The target was an AlpA family transcriptional regulator from Enterobacterales.

Target sequence: MVTSNQPPAQDYPTLEDSIMTKNISLLDNQLVDMRFITKLTGLTDKWFYKLIKDELFPKPIKLGRSSRWKKSEVELWLQQRIADSRGH

Starting antibody Fv, numbered sequentially along each chain: VH: QVQLVQSGAEVKKPGSSVKVSCKASGGSIRNWLLHWVRQAPGQGLEWMGGILVKYGAADYNQRFKGRVTITADESTSTAYMELSSLRSEDTAVYYCARLIHPLHLLSEDDYWGQGTLVTVSS VL: DIVMTQTPLSLSVTPGQPASISCRSSQSLLHILGYTMLHWYLQKPGQSPQLLIYFASKRASGVPDRFSGSGSGTDFTLKISRVEAEDVGVYYCMQAYQFPLTFGQGTKLEIK

Predicted structure:
């Protein structure tokens, strides 16, 4: 399949459904920072510092003085939150 | 279907506090991001803050930080919003809601409480 | 904070005629997963807000197809192809892109 970066459809069911129908590429091992996390989730950094402290969010990877997270782990965390909110 | 039912109207004096409840029936709010939104008479809608119920993690609109506390009791499927140091301009209808948001991307609908009128007068 | 600006603030429409409401955000509402985090609400007299349109263009359950939403980025439009008496109320746009969640000022729709 020749792929292009098509604009995501408005009706894409979930992040979870996308992962289940595709092989995850090696580039999905990218590292992300708190800015990405807040933009992905629509939540503030205050929320994630509490979740990290309470061990309810993936542990950061230290790169010197900076904290980074595996993009795949962050996206899985969000996928799980979306899935947990369905029908509950 | 889940319904959000709020506590009844209140009349309060300036300087006091009010605590409004929002109870879900027909389901659990454990996995919800629940919001509080208010509407002063004849005015628009204003977001006050929200809570991730499962984690007890709340954040607030900066205009209300320091006066608003949002909590939840998962066992009773009830959320609470407390507003302290009340002023006459806090007279409003207060709503609880679950909204479509990145944490609720699969949702095709919102849930809104019926609203609670809080009147602040001497 | 993302500022949401609605125009007009008031609209008086003959039944059966179209209506159009504009909403502009101070920054893009396109989420990195491809959803435009812009929703439209109707608040009928004496009621809670009800969702009409989510993700800029999708109708919520039970919303008649005379309601449509369009736009992307920062400029959005709600259209009613033929206004009916039950459409009276105040229309709000809202962004769910980031905290704090913010609403437009509202557009009051009346029947003349």
């Amino acid at each position: 399949m020749v792929t292009s970066n098509q604009p995501p459809a408005q009706d894409y069911p979930t992040l979870e459904d996308s992962i289940m129908t595709k092989n995850i590429s090696l580039l999905d091992n990218q590292l992300v920072d708190m800015r990405f996390i807040t933009k992905l989730t629509g939540l503030t950094d205050k929320w994630f510092y509490k979740l990290i402290k309470d061990e309810l969010f993936p542990k950061p990877i230290k790169l010197g003085r900076s904290s980074r997270w595996k993009k795949s782990e962050v996206e899985l965390w969000l996928q799980q939150r979306i899935a947990d909110s369905r029908g509950h | 279907q889940v319904q959000l039912v709020q506590s009844g109207a209140e009349v309060k004096k300036p300087g006091s506090s009010v605590k409004v409840s929002c109870k879900a029936s027909g389901g659990s709010i454990r996995n919800w991001l629940l919001h509080w939104v208010r509407q002063a008479p004849g005015q628009g809608l204003e977001w006050m803050g929200g809570i991730l119920v499962k984690y007890g993690a709340a954040d607030y609109n900066q205009r209300f930080k320091g006066r608003v506390t949002i909590t939840a009791d998962e066992s009773t499927s009830t959320a609470y919003m407390e507003l302290s140091s009340l002023r006459s301009e806090d007279t409003a209808v207060y709503y609880c809601a679950r909204l479509i948001h990145p944490l609720h991307l699969l949702s095709e609908d919102d849930y809104w409480g019926q609203g609670t009128l809080v009147t602040v007068s001497s | 904070d993302i500022v949401m600006t609605q125009t007009p603030l008031s609209l008086s429409v003959t039944p059966g005629q179209p209506a159009s409401i504009s909403c502009r955000s101070s920054q893009s509402l396109l989420h990195i997963l491809g959803y435009t985090m812009l929703h439209w609400y109707l608040q009928k007299p004496g009621q809670s807000p009800q969702l009409l349109i989510y993700f800029a263009s999708k109708r919520a359950s039970g919303v008649p197809d005379r309601f449509s939403g369009s736009g992307s980025g920062t400029d959005f439009t709600l259209k009613i192809s033929r206004v009916e008496a039950e459409d009276v109320g105040v229309y709000y746009c809202m962004q769910a892109y980031q905290f704090p969640l913010t609403f437009g000022q509202g557009t009051k729709l009346e029947i003349k």

Every structure and binding effect described here was predicted by computation, not measured.

## Variant 1

We begin with VH N31R + VL H31W. Both original residues hydrogen-bonded to the target's backbone, VH Asn31 at Asp84 and VL His31 at Lys39 and Leu40. Predicted affinity was far lower, and the start remained the incumbent, or best design so far. No reliable complex emerged; perhaps the larger side chains could not preserve those bonds.

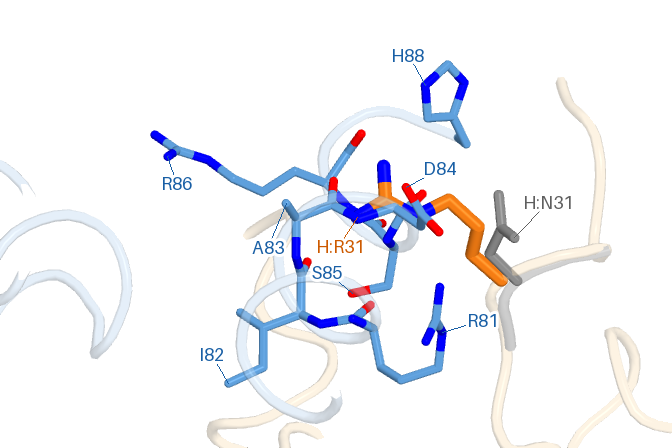
VH N31R, with the old side chain gray and the new orange, near target Asp84 and Ser85 in blue. Dashes in these pictures mark polar contacts in a single prediction; the description keeps to bonds found in a majority of the models.

## Variant 2

Next came VH S28A + VH L106M. Ser28 had no lasting target contact, while Leu106 lay against target Thr14, Ile82 and Arg86. This was a much poorer predicted binder. Its placement was uncertain, so contacts could not explain the loss.

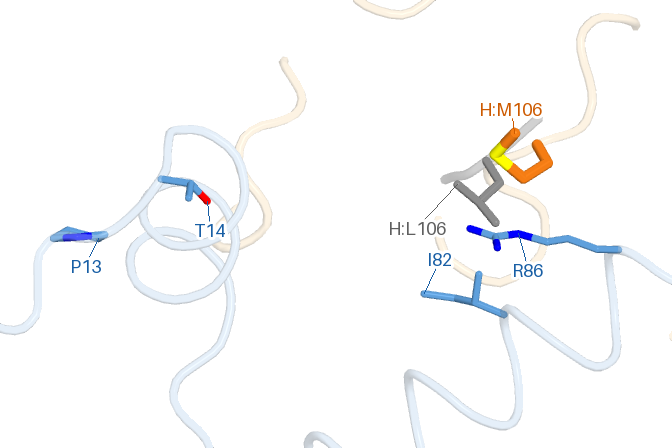
VH L106M near target Thr14, Ile82 and Arg86.

## Variant 3

VH L103D + VL Y97F replaced a leucine resting on target Leu43 and a tyrosine grazing target Lys39 and Gly42. The pair was computed to be strongly unfavorable. There was no dependable structure, but burying a carboxylate against a hydrophobic side chain would plausibly be costly.

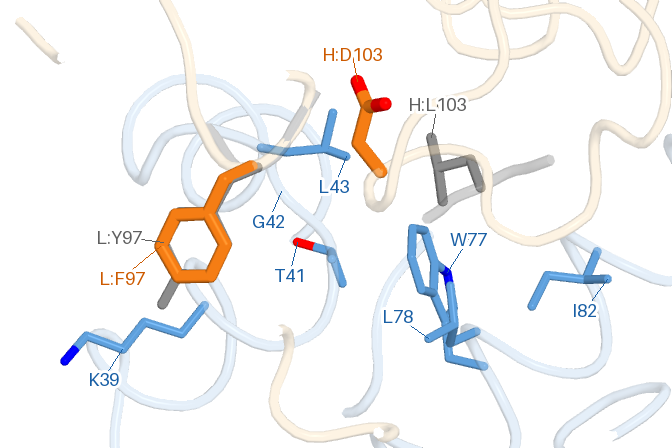
VH L103D + VL Y97F near target Lys39, Gly42 and Leu43.

## Variant 4

In VH P102N + VL Y35T + VL F55Y, the proline had touched target Thr41, the tyrosine target Tyr12, and the phenylalanine nothing consistently. These replacements were predicted to weaken binding greatly. The complex was unresolved, though a polar asparagine may have been a poor substitute for proline's nonpolar ring.

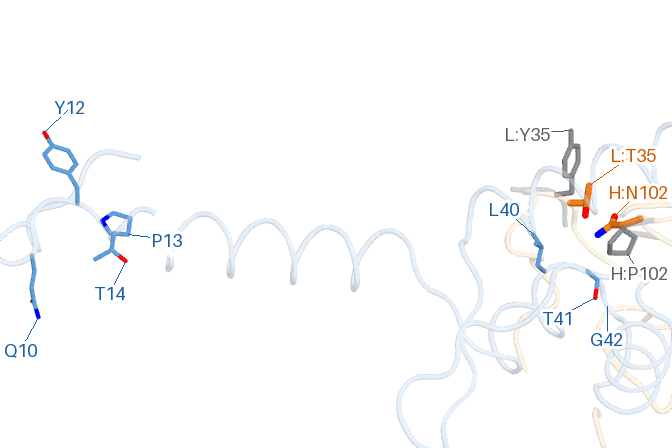
VH P102N + VL Y35T near target Tyr12 and Thr41.

## Variant 5

Now consider VH N31H + VH Y55F. Asn31 hydrogen-bonded to the backbone of target Asp84. Tyr55 sat against target Leu51, Leu56 and Arg81, also hydrogen-bonding to that arginine. The variant was a better predicted binder and became the incumbent.

Both hydrogen bonds disappeared, but His31 rested on target Asp84 and Ser85, Phe55 kept the tyrosine's neighbors, and VH Leu103 reached target Arg81. Phenylalanine may have suited the leucine patch, having no hydroxyl to strip of water, although neither replacement was tested alone.

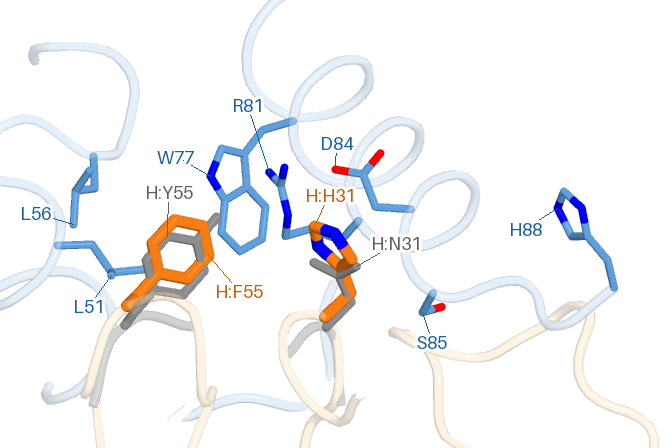
VH N31H + VH Y55F near target Leu51, Leu56, Arg81, Asp84 and Ser85.

## Variant 6

VH H31I + VH L52F + VH H104T altered, respectively, the contact with target Asp84 and Ser85, packing against target Trp47, and a hydrogen bond to target Ser85. Predicted affinity was much lower, with no convincing arrangement of the partners. Crowding at Trp47 or the loss of polar groups could have contributed.

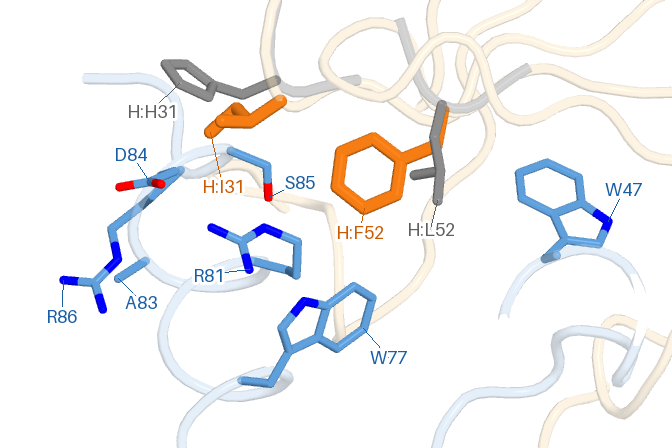
VH H31I + VH L52F near target Trp47, Asp84 and Ser85.

## Variant 7

VH L105I + VL F99M exchanged a leucine touching target Ile82 and a phenylalanine touching target Leu43, Thr44 and Trp47. Together they were predicted to strengthen binding greatly, and both were carried forward.

Each new side chain kept the same partners, while VH Ala57 gained a backbone hydrogen bond to target Trp47. Flexible methionine and differently branched isoleucine may have let the hydrophobic surfaces settle together more closely, but their contributions could not be separated.

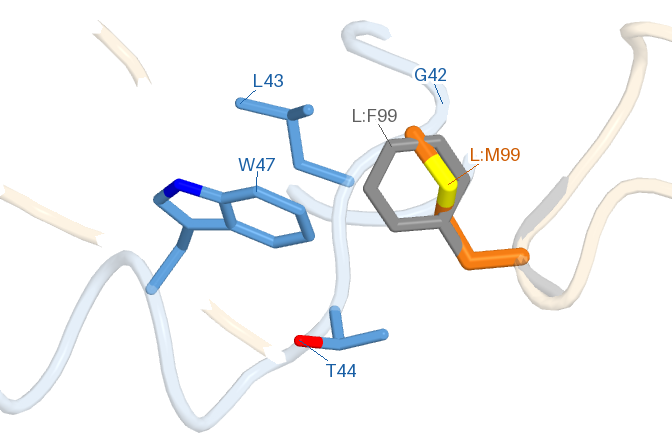
VL F99M near target Leu43, Thr44 and Trp47.

## Variant 8

Then came VH F55W + VH L106V + VH E108D. Phe55 met target Leu51, Leu56 and Arg81, Leu106 met target Ile82 and Arg86, and Glu108 had no regular partner. The result was a far poorer predicted binder that could not be placed reliably. Tryptophan was possibly too large for the patch that held phenylalanine.

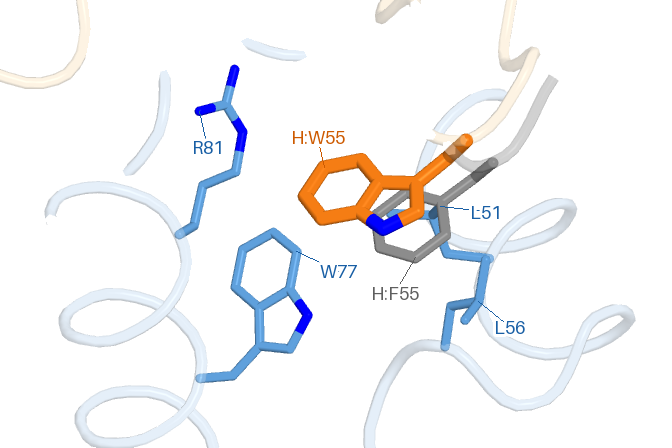
VH F55W near target Leu51, Leu56, Trp77 and Arg81.

## Variant 9

VH L52M + VH L106A replaced two leucines, the first against target Trp47 and the second against target Ile82 and Arg86. The computed effect was highly unfavorable. Lost hydrophobic fit was one possibility, though no trustworthy structure supported it.

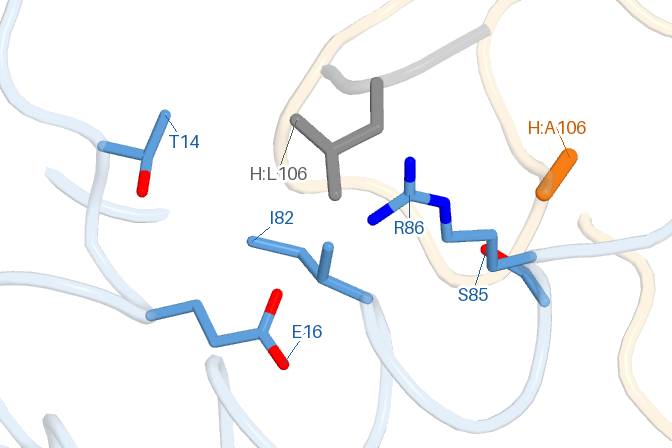
VH L106A near target Ile82 and Arg86.

## Variant 10

VL Y35L + VL F55Y + VL M99F changed two residues then lacking stable target contacts, plus the methionine on target Leu43, Thr44 and Trp47. Predicted affinity fell sharply, and the geometry was uncertain. Read alongside variant 7, this suggested a preference for methionine at VL 99 without isolating it.

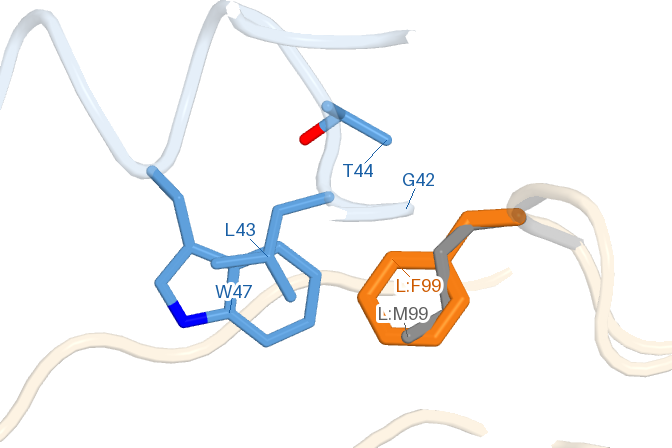
VL M99F near target Leu43, Thr44 and Trp47.

## Variant 11

With VH G50I + VL I32Y, the old glycine had just brushed target Trp47, and the old isoleucine had leaned on target Phe36 and Leu40. Binding was predicted to weaken severely. No clear complex formed, perhaps because the added bulk had nowhere to go.

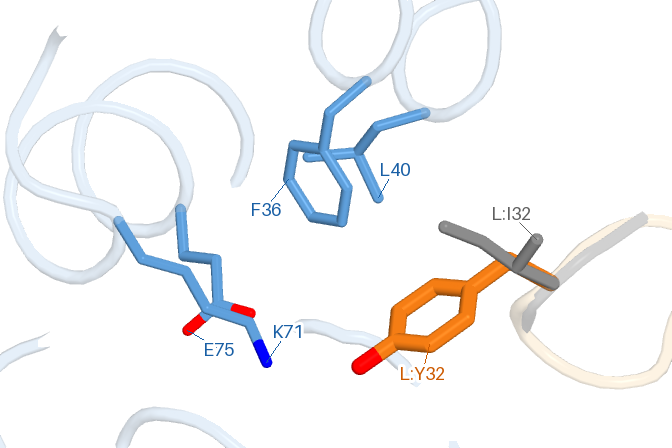
VL I32Y near target Phe36 and Leu40.

## Variant 12

Take VH H31N + VH P102I + VH L106D. On the target, His31 touched Asp84 and Ser85, Pro102 touched Thr41, and Leu106 touched Ile82 and Arg86. The combination was computed to be favorable and became the incumbent.

Asn31 recovered its hydrogen bond to the backbone of target Asp84. Ile102 kept target Thr41 and reached Leu78, a contact that VH Leu103 gave up. Asp106 left target Ile82 but formed a salt bridge with Arg86. Charge pairing, which methionine, valine and alanine could not offer there, may have helped, as may either of the other replacements.

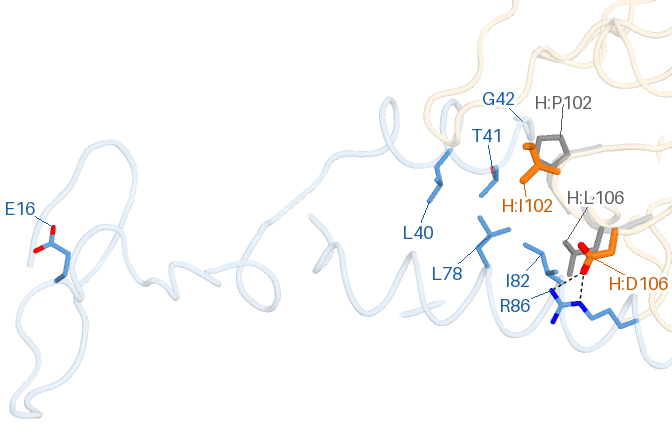
VH P102I + VH L106D near target Thr41, Leu78 and Arg86.

## Variant 13

VH N31L + VH I102G replaced the asparagine bonded to target Asp84 and the isoleucine spanning target Thr41 and Leu78. This was a much poorer predicted binder, with no settled position on the target. Leucine's inability to form a side-chain hydrogen bond and glycine's lack of packing surface were both plausible causes.

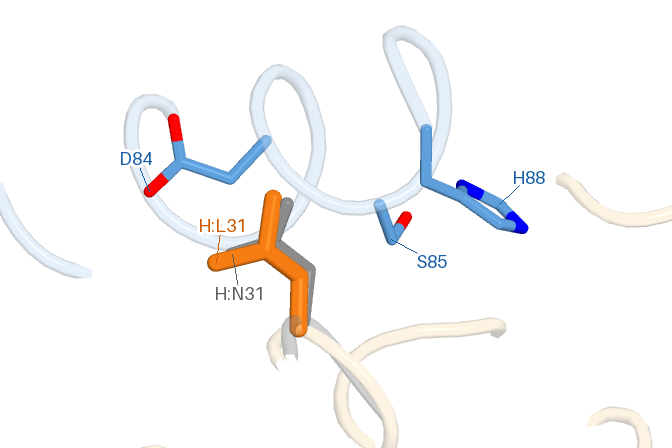
VH N31L near target Asp84, Ser85 and His88.

## Variant 14

VH G50K + VH H104N + VL Y97W involved residues that only skimmed the target: the glycine at Trp47, the histidine at Ser85, and the tyrosine at Lys39 and Gly42. Predicted affinity was far lower. No credible complex was available to inspect, but light contact need not have meant room for lysine or tryptophan.

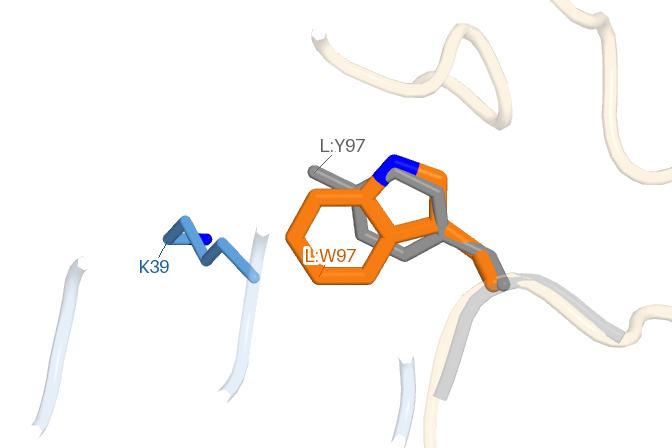
VL Y97W near target Lys39.

## Variant 15

Before VH N31Y + VH G50S + VH I105H, Asn31 bonded to target Asp84, Gly50 grazed target Trp47, and Ile105 rested on target Ile82. The set was computed to be very unfavorable.

All three newcomers reached the target: Tyr31 at Asp84 and His88, Ser50 at Trp47, and His105 at Ile82. Yet despite some added packing elsewhere, the hydrogen bonds from VH 31 and VH Ala57 vanished, VH His101 lost target Leu43, and VH Ile102 lost target Thr41. The new contacts apparently did not repay those losses.

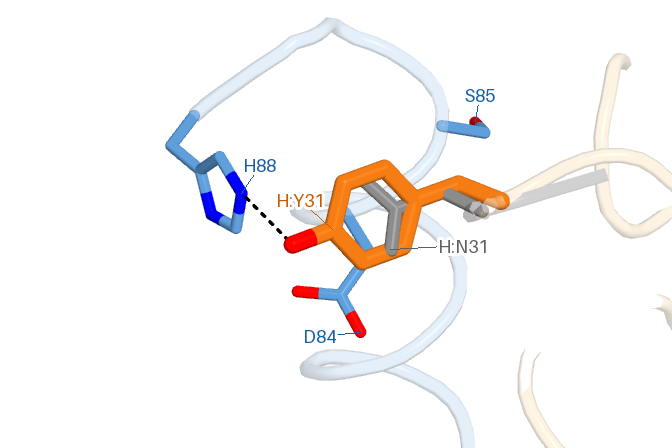
VH N31Y near target Asp84, Ser85 and His88.

## Variant 16

VH K54Q + VH I105L replaced a lysine that formed a salt bridge with target Asp84, close to the like-charged Arg81, and the isoleucine on target Ile82. Predicted affinity was lower.

Gln54 scarcely reached Arg81, Leu105 scarcely reached Ile82, and VH His101 lost its hydrogen bond to target Gly42 and its packing against Leu43. Losing the salt bridge and loosening the fit probably outweighed any relief from repulsion.

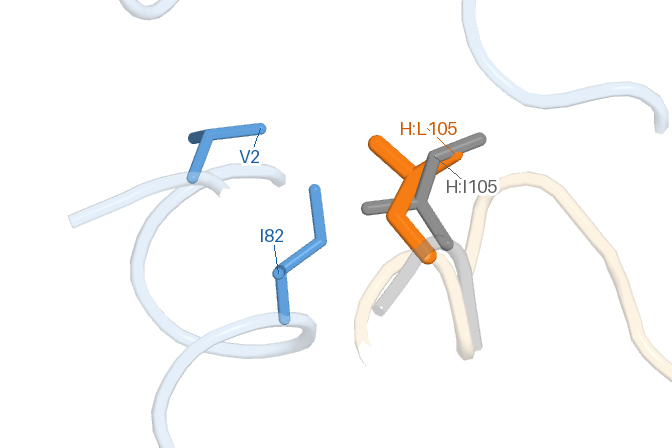
VH I105L near target Val2 and Ile82.

## Variant 17

VH I102R + VH L103D put charges where isoleucine had met target Thr41 and Leu78, and leucine had met target Leu43. The pair was predicted to weaken binding greatly. The structure was unreliable, but as in variant 3, this largely hydrophobic surface probably accommodated charge poorly.

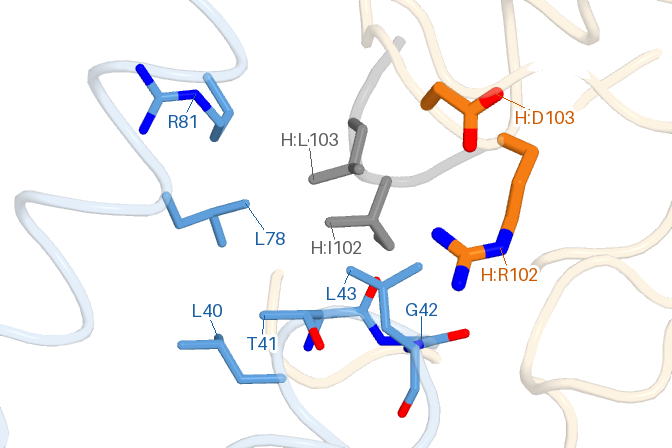
VH I102R + VH L103D near target Thr41, Leu43 and Leu78.

## What the predictions favored

Variant 12 was the overall best, a far better predicted binder than the start. It carried VH Y55F + VH P102I + VH L105I + VH L106D + VL F99M, with VH 31 back at asparagine.

Final sequence: VH: QVQLVQSGAEVKKPGSSVKVSCKASGGSIRNWLLHWVRQAPGQGLEWMGGILVKFGAADYNQRFKGRVTITADESTSTAYMELSSLRSEDTAVYYCARLIHILHIDSEDDYWGQGTLVTVSS VL: DIVMTQTPLSLSVTPGQPASISCRSSQSLLHILGYTMLHWYLQKPGQSPQLLIYFASKRASGVPDRFSGSGSGTDFTLKISRVEAEDVGVYYCMQAYQMPLTFGQGTKLEIK

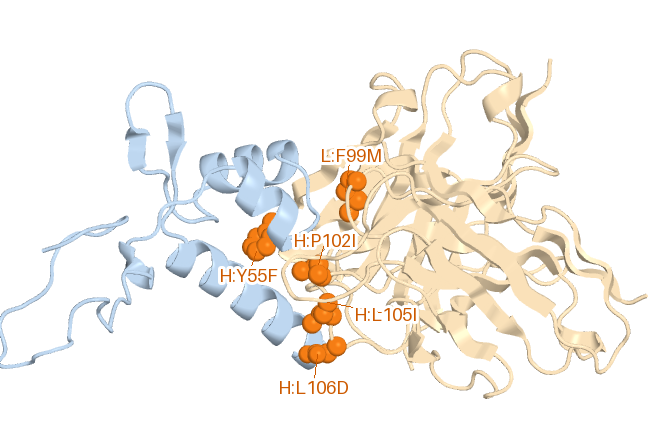
The final complex, with the target pale blue, the binder pale orange, and side chains differing from the start as orange spheres.

The predictions favored a closely fitted hydrophobic center. VH Leu33, VH Leu52 and VL Met99 surrounded target Trp47, and VH Phe55 covered target Leu51 and Leu56. VH Ile102, Leu103 and Ile105 met target Leu78, Leu43 and Ile82, respectively, while VL Ile32 and Leu33 held target Leu40.

Around that center, they favored polar side chains that bonded to the target's backbone, namely VH Asn31, VH His101 and VL His31. They also favored complementary charges, with VH Lys54 facing target Asp84 and VH Asp106 facing target Arg86.

Because replacements always came in groups, single-position lessons remained inferences. Within that limit, the predictions argued against charge at VH 102 or 103, any enlargement of VH Gly50, and bulkier aromatics at VH 52, VH 55, VL 31 or VL 32.